# Designing a nanobody against an EthD family reductase

The target is an EthD family reductase from *Sphingomonas*.

Target sequence: MYILTITFANSTGATFDFDYFRNDHLPKIGRAFGPYGLGYASVLRGEEGVDGKAPPYFATVILSFREESGARDALASGDGQALLDDMAAFTNTKPVLQFNTPVA

Starting nanobody, numbered sequentially rather than by an antibody scheme: QVQLQESGGGLVQAGGSLRLSCAASGSIDSSHVVGWYRQAPGKQREFVAISWALNPDYAGSVKGRFTISRDNAKNTVYLQMNSLEPEDTAVYYCNVYDRGGDYWGQGTQVTVSA

Modelled complex:
């Protein structure tokens, strides 16, 4: 199992269009990554920090692939690269993308 | 080449329900991304529902009312539509996507009367 995380930081001056993200971007994630052995996904909207302040992240996307090659090939694909280009349509921030493996 | 055929559309009164089916000519498995889109007269085709990985996702306007599902053994995708509103009137299209292509059905008309 190989996990891709994508985080969208809520920094000063950052904007995030949740309507576009949910209605236009998420289907593109499914199409770009689904065919590469995506096992499950969680898409999280930041509500607030546990300190009661504004959430540190607008959104967190967690994509679990069956194999490392699936995750890497998905990102390297033309559809995967187009997905990254589409992010400018809903946020002025640069997301952080990271590969992970389960600890437990 | 995957061929898709939608069925189950029709005329229904507001508050009613319909179940759309989409039969695929080839095998559908977890490597396929399946979805439903709709197009109302004079409007662009819009996203309705997608089934990718274990998490279905929905357009905000249909969340809680519509449910996408699939039966890979029957090569069939479903859209259960509950609490229908006149604004749901459109041609509904089934979509299957994989590494090899983007496949669309011919569409099925759904008309919701007030």
């Amino acid at each position: 199992m190989y996990i891709l995380t994508i985080t969208f930081a809520n920094s000063t001056g950052a904007t995030f269009d949740f309507d576009y993200f949910r209605n236009d971007h998420l289907p593109k994630i499914g199409r770009a990554f689904g065919p590469y052995g995506l096992g499950y996904a969680s898409v999280l909207r930041g509500e607030e920090g546990v300190d009661g302040k504004a959430p540190p992240y607008f959104a967190t996307v967690i994509l679990s692939f069956r194999e490392e090659s699936g995750a890497r090939d998905a990102l390297a694909s033309g559809d995967g690269q187009a997905l990254l280009d589409d992010m400018a349509a809903f946020t002025n921030t640069k997301p952080v993308l990271q590969f992970n493996t389960p600890v437990a | 080449q995957v061929q898709l055929q939608e069925s189950g559309g029709g005329l229904v009164q507001a508050g009613g329900s319909l179940r759309l089916s989409c039969a695929a000519s080839g095998s559908i498995d977890s490597s396929h991304v399946v979805g439903w889109y709709r197009q109302a007269p004079g409007k662009q085709r819009e996203f309705v529902a997608i089934s990718w990985a274990l998490n279905p996702d929905y357009a905000g306007s249909v969340k809680g009312r519509f449910t996408i599902s699939r039966d890979n053994a029957k090569n069939t995708v479903y859209l259960q539509m509950n609490s229908l509103e006149p604004e749901d009137t459109a041609v509904y299209y089934c979509n299957v996507y994989d590494r090899g292509g983007d496949y669309w059905g011919q569409g099925t008309q759904v008309t919701v009367s007030a």

All structures and binding effects described here are computed predictions, not measurements.

## CDR3 and CDR2 around target residues Arg31 to Ala41

In trial 1, Tyr97Ile + Asp102Thr is predicted to weaken binding relative to the starting nanobody, which remains the parent (the best design so far). The binder's Tyr97 lies against target Arg31 and Pro35 and hydrogen-bonds to target Asp79, while its Asp102 forms a salt bridge with that same arginine. Isoleucine has no hydroxyl and threonine no charge, but the variant cannot be placed reliably, so its contacts are unknown.

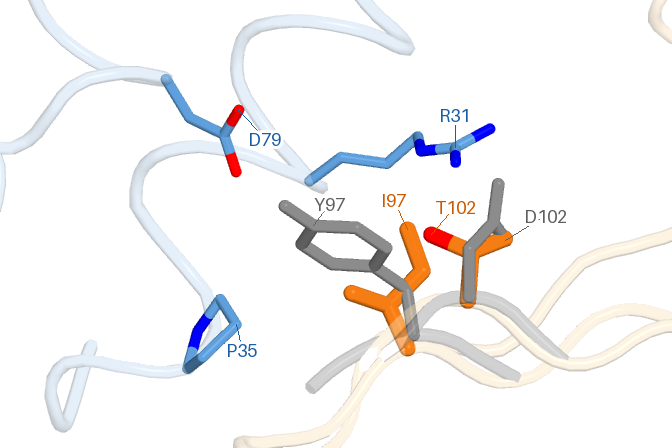
Tyr97Ile + Asp102Thr overlaid on the parent complex, with old side chains gray, new ones orange, and target Arg31, Pro35 and Asp79 blue. Only one of the repeated predictions is pictured each time, with dashes for its possible hydrogen bonds; the description keeps to bonds found in a majority of the models.

Trial 2, Ala53Ile + Tyr97Phe, is also predicted to weaken binding. Isoleucine adds bulk where alanine meets target Leu38, and phenylalanine lacks the hydroxyl that reaches target Asp79. Without a dependable structure, either could be responsible.

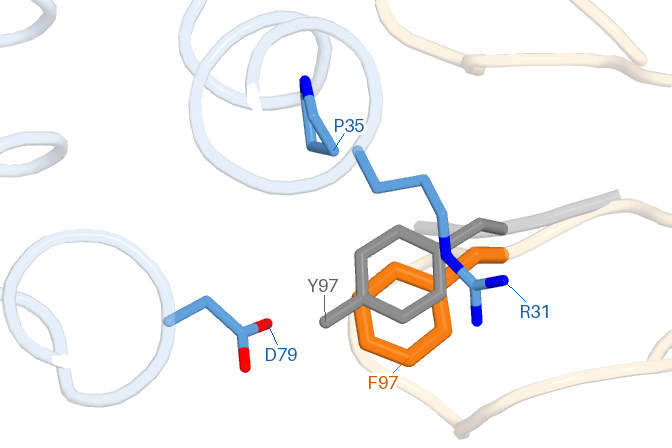
Tyr97Phe overlaid on the parent complex, beside target Arg31, Pro35 and Asp79.

Asn55Val + Arg99Asn, in trial 3, weakens predicted binding. The parent's Asn55 and Arg99 hydrogen-bond to the target backbone at Ala41 and Pro35, respectively. The new arrangement is uncertain, although valine's side chain cannot form such a bond and asparagine has less reach than arginine.

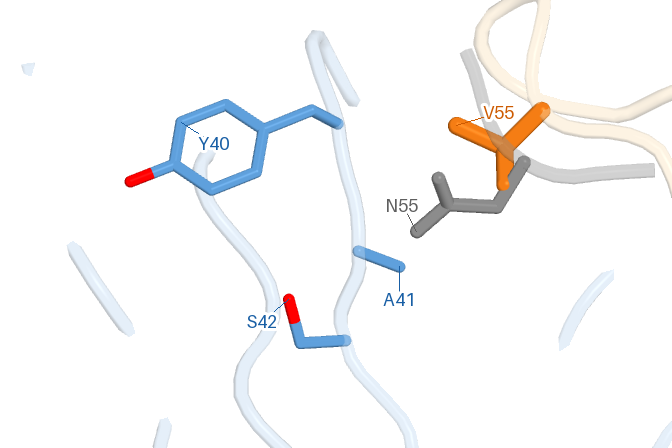
Asn55Val overlaid on the parent complex, near target Tyr40, Ala41 and Ser42.

Trial 4 combines Tyr97Arg + Arg99Gln and is predicted to weaken binding. No trustworthy placement emerges. Trading the aromatic ring for a positive charge beside target Arg31 may be unfavorable, and glutamine may not reproduce arginine's contacts with target Pro35 and Tyr36.

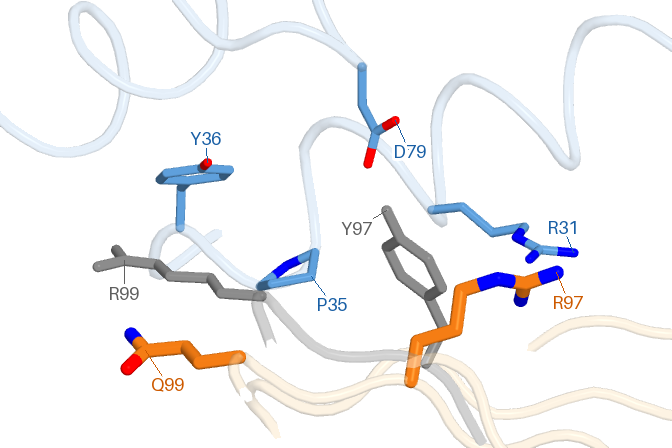
Tyr97Arg + Arg99Gln overlaid on the parent complex, with target Arg31, Pro35, Tyr36 and Asp79.

In trial 5, Arg99Tyr alone is predicted to weaken binding. Its contacts are unresolved, but a rigid ring plausibly follows the target loop at Pro35 and Tyr36 less well than flexible arginine.

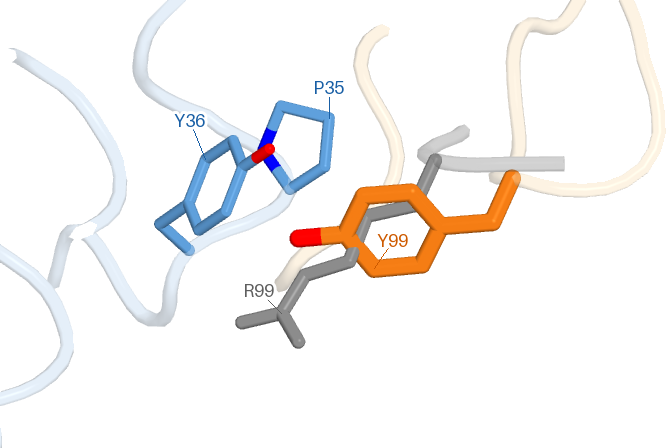
Arg99Tyr overlaid on the parent complex, beside target Pro35 and Tyr36.

With Leu54Tyr + Asp102Arg, trial 6 is predicted to weaken binding. It enlarges a side chain resting on target Gly39 and Tyr40 and reverses the charge facing target Arg31. Repulsion is a reasonable suspect, though the model is too uncertain to show it.

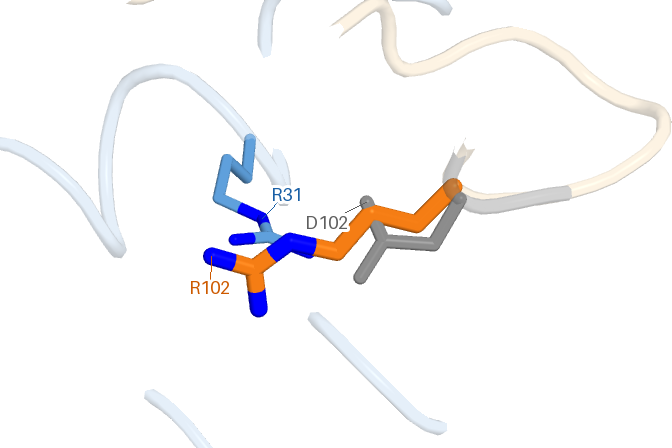
Asp102Arg overlaid on the parent complex, near target Arg31.

## CDR2 against the target's helix and strand

Trial 7, Asp57Gln + Ala59Tyr, is predicted to strengthen binding greatly and becomes the parent. Binder position 57 exchanges a salt bridge with target Arg22 for packing against target Leu26. Tyr59 settles against target Asn23, which alanine only grazed, while binder Tyr58 loses its backbone hydrogen bond to target Arg22 and binder Lys63 stops packing there. The new packing may outweigh the salt bridge, and separating lysine from arginine may ease repulsion, but neither substitution is tested alone.

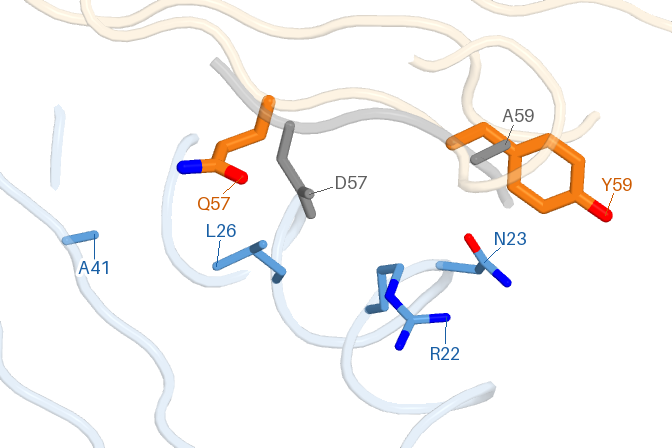
Asp57Gln + Ala59Tyr with target Arg22, Asn23, Leu26 and Ala41.

In trial 8, Trp52Phe + Tyr97Phe is predicted to weaken binding sharply. The parent's Trp52 covers target Gly30, Gly34, Leu38, Gly39 and Ala41 and hydrogen-bonds to the Gly39 backbone. Glycines leave room for a broad ring to approach the main chain. Both substitutions remove a hydrogen-bond donor, which may explain the loss, although the variant has no reliable placement.

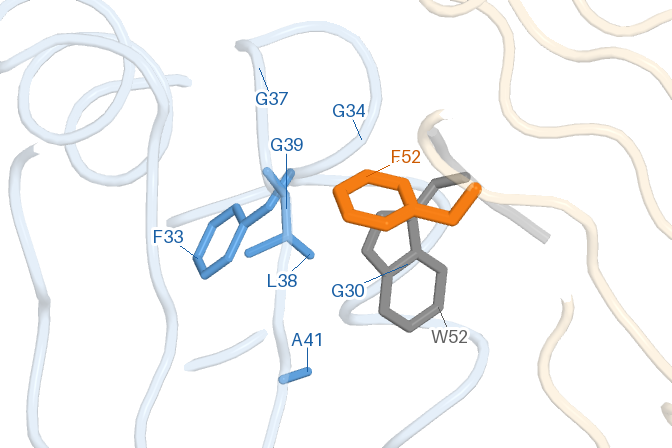
Trp52Phe overlaid on the parent complex, among target residues including Gly30, Gly34, Leu38 and Gly39.

Gln57Phe, in trial 9, is predicted to strengthen binding and is carried forward. Where glutamine packs only against target Leu26, phenylalanine also reaches target Ile29, Ala41 and Val43. These residues form a hydrophobic patch between helix and strand, which a large nonpolar ring probably covers better than an amide.

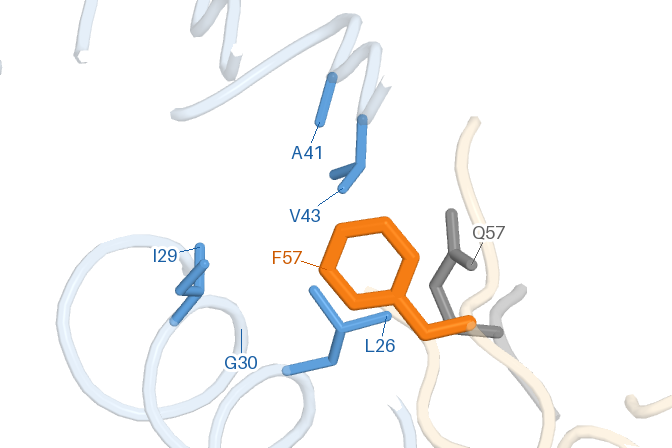
Gln57Phe with target Leu26, Ile29, Ala41 and Val43.

Trial 10 introduces Tyr59Ser + Asp98Ser, which is predicted to strengthen binding and gives the next parent. Ser59 only brushes target Arg22 and Asn23, giving up tyrosine's packing. Ser98 lightly meets target Pro35, whereas aspartate had no consistent partner, and binder Arg99 now packs against that proline. These modest changes do not clearly explain the gain.

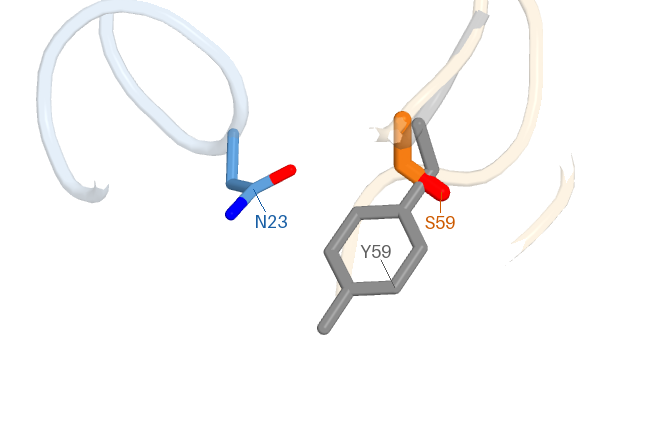
Tyr59Ser beside target Asn23.

## The CDR loops along the target's helix and Pro35 loop

In trial 11, Tyr97Glu is predicted to weaken binding greatly. Glutamate gains a salt bridge with target Arg31, but loses the packing on target Pro35 and puts a negative charge near target Asp79, formerly a hydrogen-bond partner. Binder Trp52 and Asn55 also lose their bonds to the target's Gly39 backbone, with Asn55 switching to target Ala41. Pairing with one charged neighbor apparently cannot offset these costs.

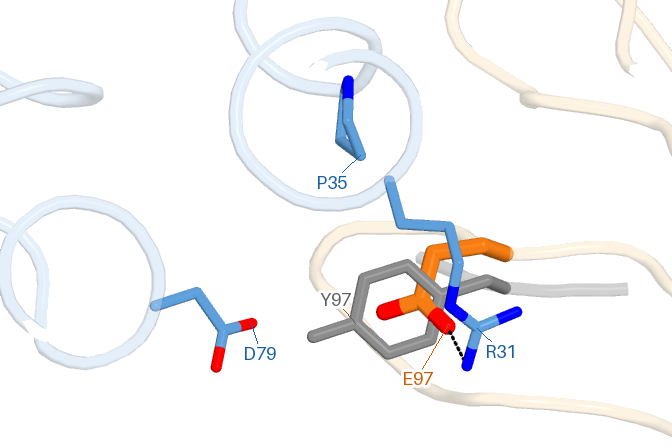
Tyr97Glu with target Arg31, Pro35 and Asp79.

Tyr97Gly + Ser98Asp, in trial 12, weakens predicted binding. Glycine retains only a glancing contact with target Arg31. The binder backbone at Asp98 and Gly101 now hydrogen-bonds to that arginine while binder Asn95 lets go, and binder Arg99 bonds to the target's Pro35 backbone. The added bonds seem insufficient to replace what is lost.

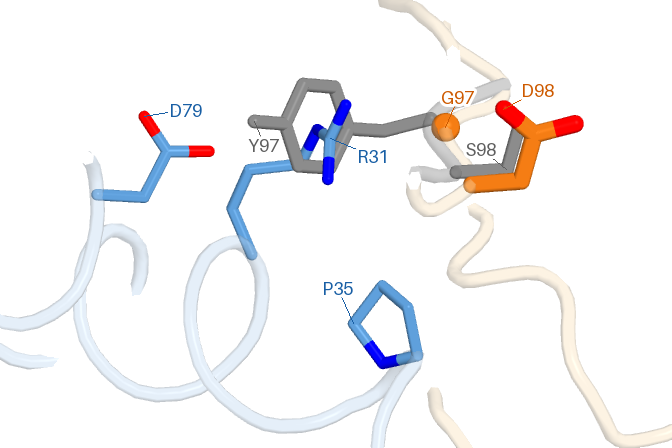
Tyr97Gly + Ser98Asp near target Arg31, Pro35 and Asp79.

Trial 13, Val33Gln + Asp102Trp, is predicted to weaken binding severely. In CDR1, compact Val33 fits against target Gly30, Gly34 and Pro35. A longer polar side chain may fit poorly there, and tryptophan cannot keep the salt bridge to target Arg31. The variant's geometry is too uncertain to check either idea.

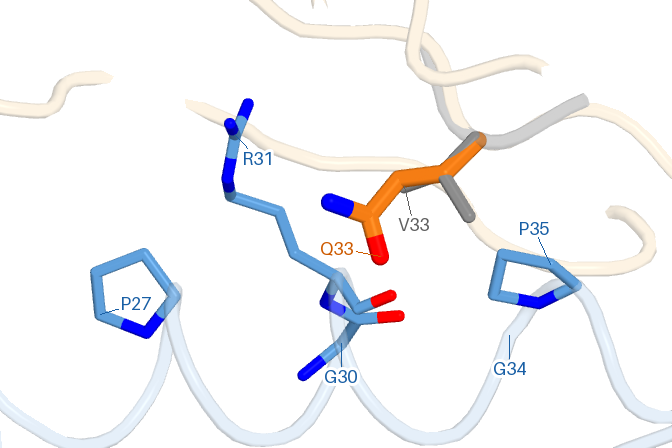
Val33Gln overlaid on the parent complex, with target Pro27, Gly30, Arg31, Gly34 and Pro35.

For Tyr58Trp + Asn95Tyr, in trial 14, the prediction is much weaker binding. Tyr95 preserves asparagine's hydrogen bond to target Arg31, and position 58 goes from skimming target Arg22 to bonding with it through the backbone. However, binder Ile50 loses its packing against target Gly30 and Arg31, suggesting that the larger residues disturb the fit nearby.

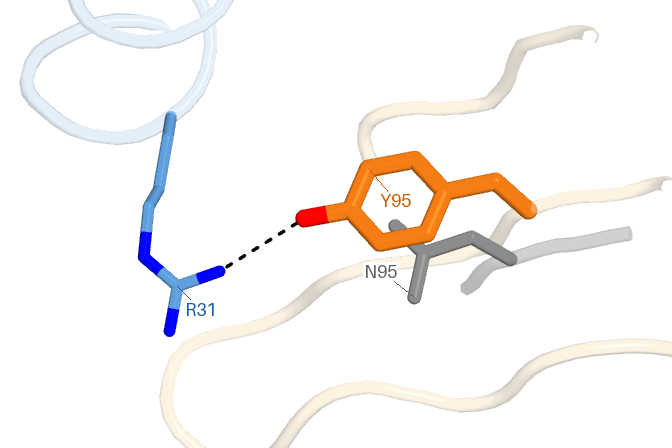
Asn95Tyr beside target Arg31.

In trial 15, Ser98Asp + Arg99Pro is predicted to weaken binding greatly. Locally little changes: position 98 still grazes target Pro35, and position 99 still lies against target Pro35 and Tyr36. Farther away, binder Ile50 leaves target Arg31 and binder Asn55 loses its bond to target Gly39. Proline's rigidity or the added negative charge may alter how the nanobody sits.

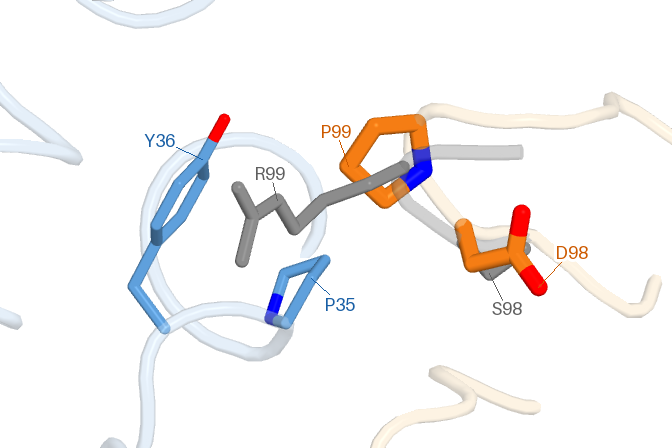
Ser98Asp + Arg99Pro with target Pro35 and Tyr36.

Phe57Met + Ser59Thr, in trial 16, is predicted to weaken binding. Methionine keeps the contact with target Leu26 but misses target Val43. Threonine adds a hydrogen bond to target Asn23, while binder Phe47 stops packing there and binder Ile50 separates from target Arg31. The lost packing appears to matter more than the new bond.

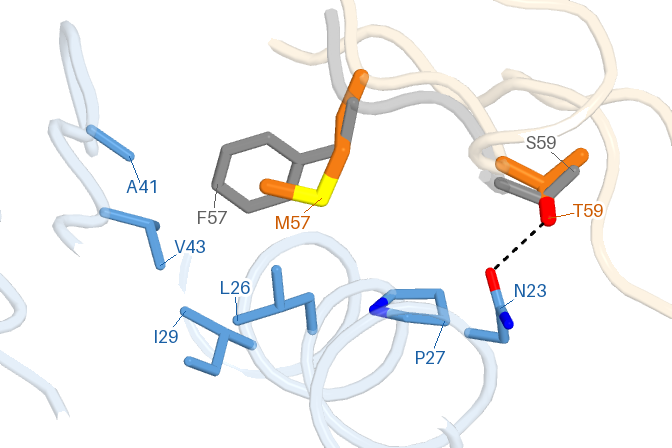
Phe57Met + Ser59Thr among target residues including Asn23, Leu26 and Val43.

Trial 17 pairs Val33Tyr + Tyr97Ser, and predicted binding weakens sharply. Tyr33 meets target Gly30 and Arg31 but loses valine's contacts with target Gly34 and Pro35. Ser97 scarcely reaches target Arg31 and engages neither Pro35 nor Asp79. Binder Ile50 and Trp52 also lose packing on the helix, which new hydrogen bonds from binder Leu54 and Asn55 to the target strand apparently cannot repay.

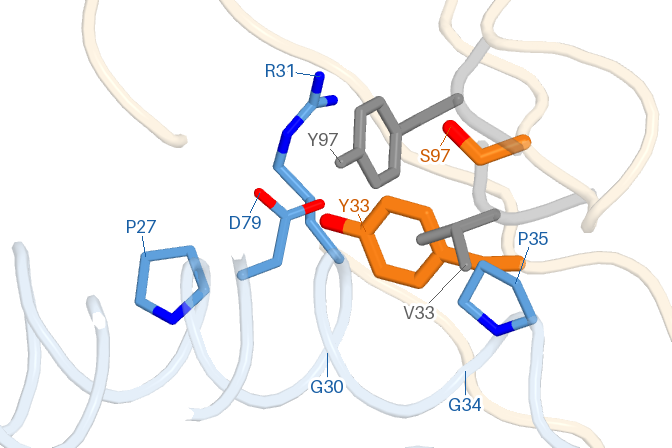
Val33Tyr + Tyr97Ser with target Gly30, Arg31, Gly34, Pro35 and Asp79.

In trial 18, Tyr97Phe alone is predicted to weaken binding greatly. Only a hydroxyl is removed, yet the ring leaves target Arg31, Pro35 and Asp79 for target Met1, Gly39, Phe65 and Arg66, and binder Asn55 loses its bond to target Gly39. This different docking arrangement suggests that the hydroxyl's bond to Asp79 helps orient the nanobody.

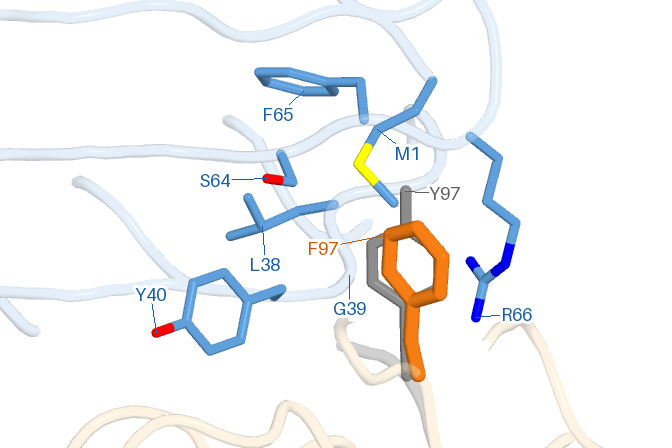
Tyr97Phe with the parent overlaid on the variant complex, near target Met1, Gly39, Phe65 and Arg66.

Asn95Ile + Arg99His, in trial 19, is predicted to weaken binding severely. Histidine retains packing on target Pro35 and Tyr36 and bonds to the Pro35 backbone, but isoleucine loses asparagine's bond to target Arg31. Binder Ile50 also leaves that arginine, and binder Trp52 gives up target Gly34 and its bond to target Gly39. New packing by binder Trp52 and Leu54 seems not to compensate.

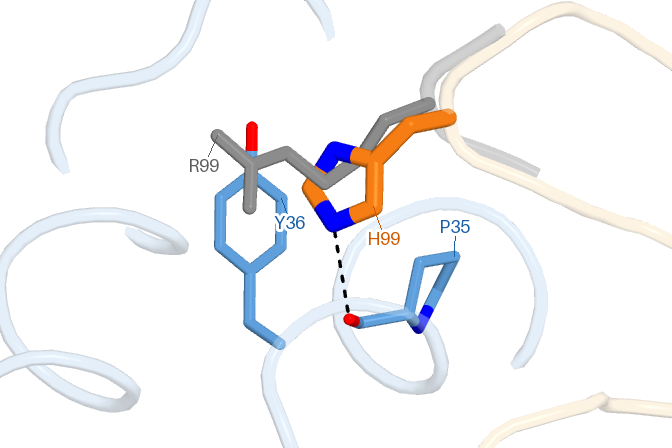
Arg99His beside target Pro35 and Tyr36.

## The whole interface

The best design comes from trial 10. It carries Asp57Phe + Ala59Ser + Asp98Ser and is predicted to bind much more strongly than the starting nanobody, with a confidently modelled interface.

Final sequence: QVQLQESGGGLVQAGGSLRLSCAASGSIDSSHVVGWYRQAPGKQREFVAISWALNPFYSGSVKGRFTISRDNAKNTVYLQMNSLEPEDTAVYYCNVYSRGGDYWGQGTQVTVSA

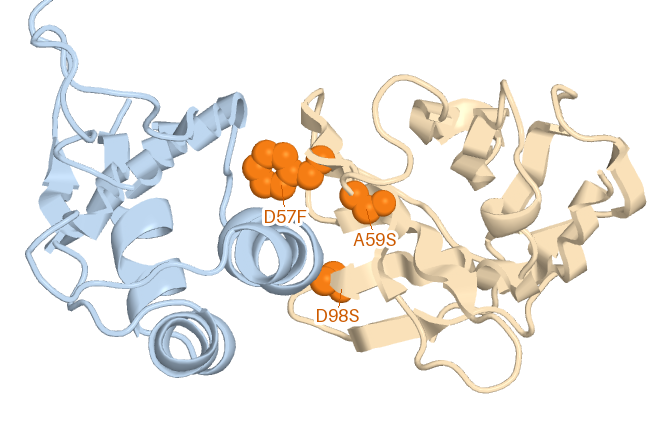
The final complex, with the target pale blue, the binder pale orange and side chains that differ from the start as orange spheres.

The predictions favor nonpolar coverage of the target's helix and neighboring strand. Binder Phe57, against target Leu26 and Val43, has direct support from a single substitution. The binder's compact Val33 and broad Trp52 cover the glycine-rich surface, though they are changed only in pairs. Its Phe47 and Ile50 add packing but are never varied. Serines at binder positions 59 and 98 are favored together, for unclear reasons.

Around this packing, the predictions favor specific polar partners. Binder position 97 does best as tyrosine, with its ring on target Arg31 and Pro35 and its hydroxyl at target Asp79. Binder Asn95 and Asp102 offer target Arg31 an amide and a negative charge, binder Arg99 follows the target's Pro35 loop, and binder Asn55 bonds to the strand backbone. They disfavor removing Tyr97's hydroxyl or putting a charge in its place, and paired substitutions also caution against bulk at binder positions 33 and 95 or losing the acid at 102. Here, a new hydrogen bond or salt bridge is generally a poor predicted trade when established packing is lost with it.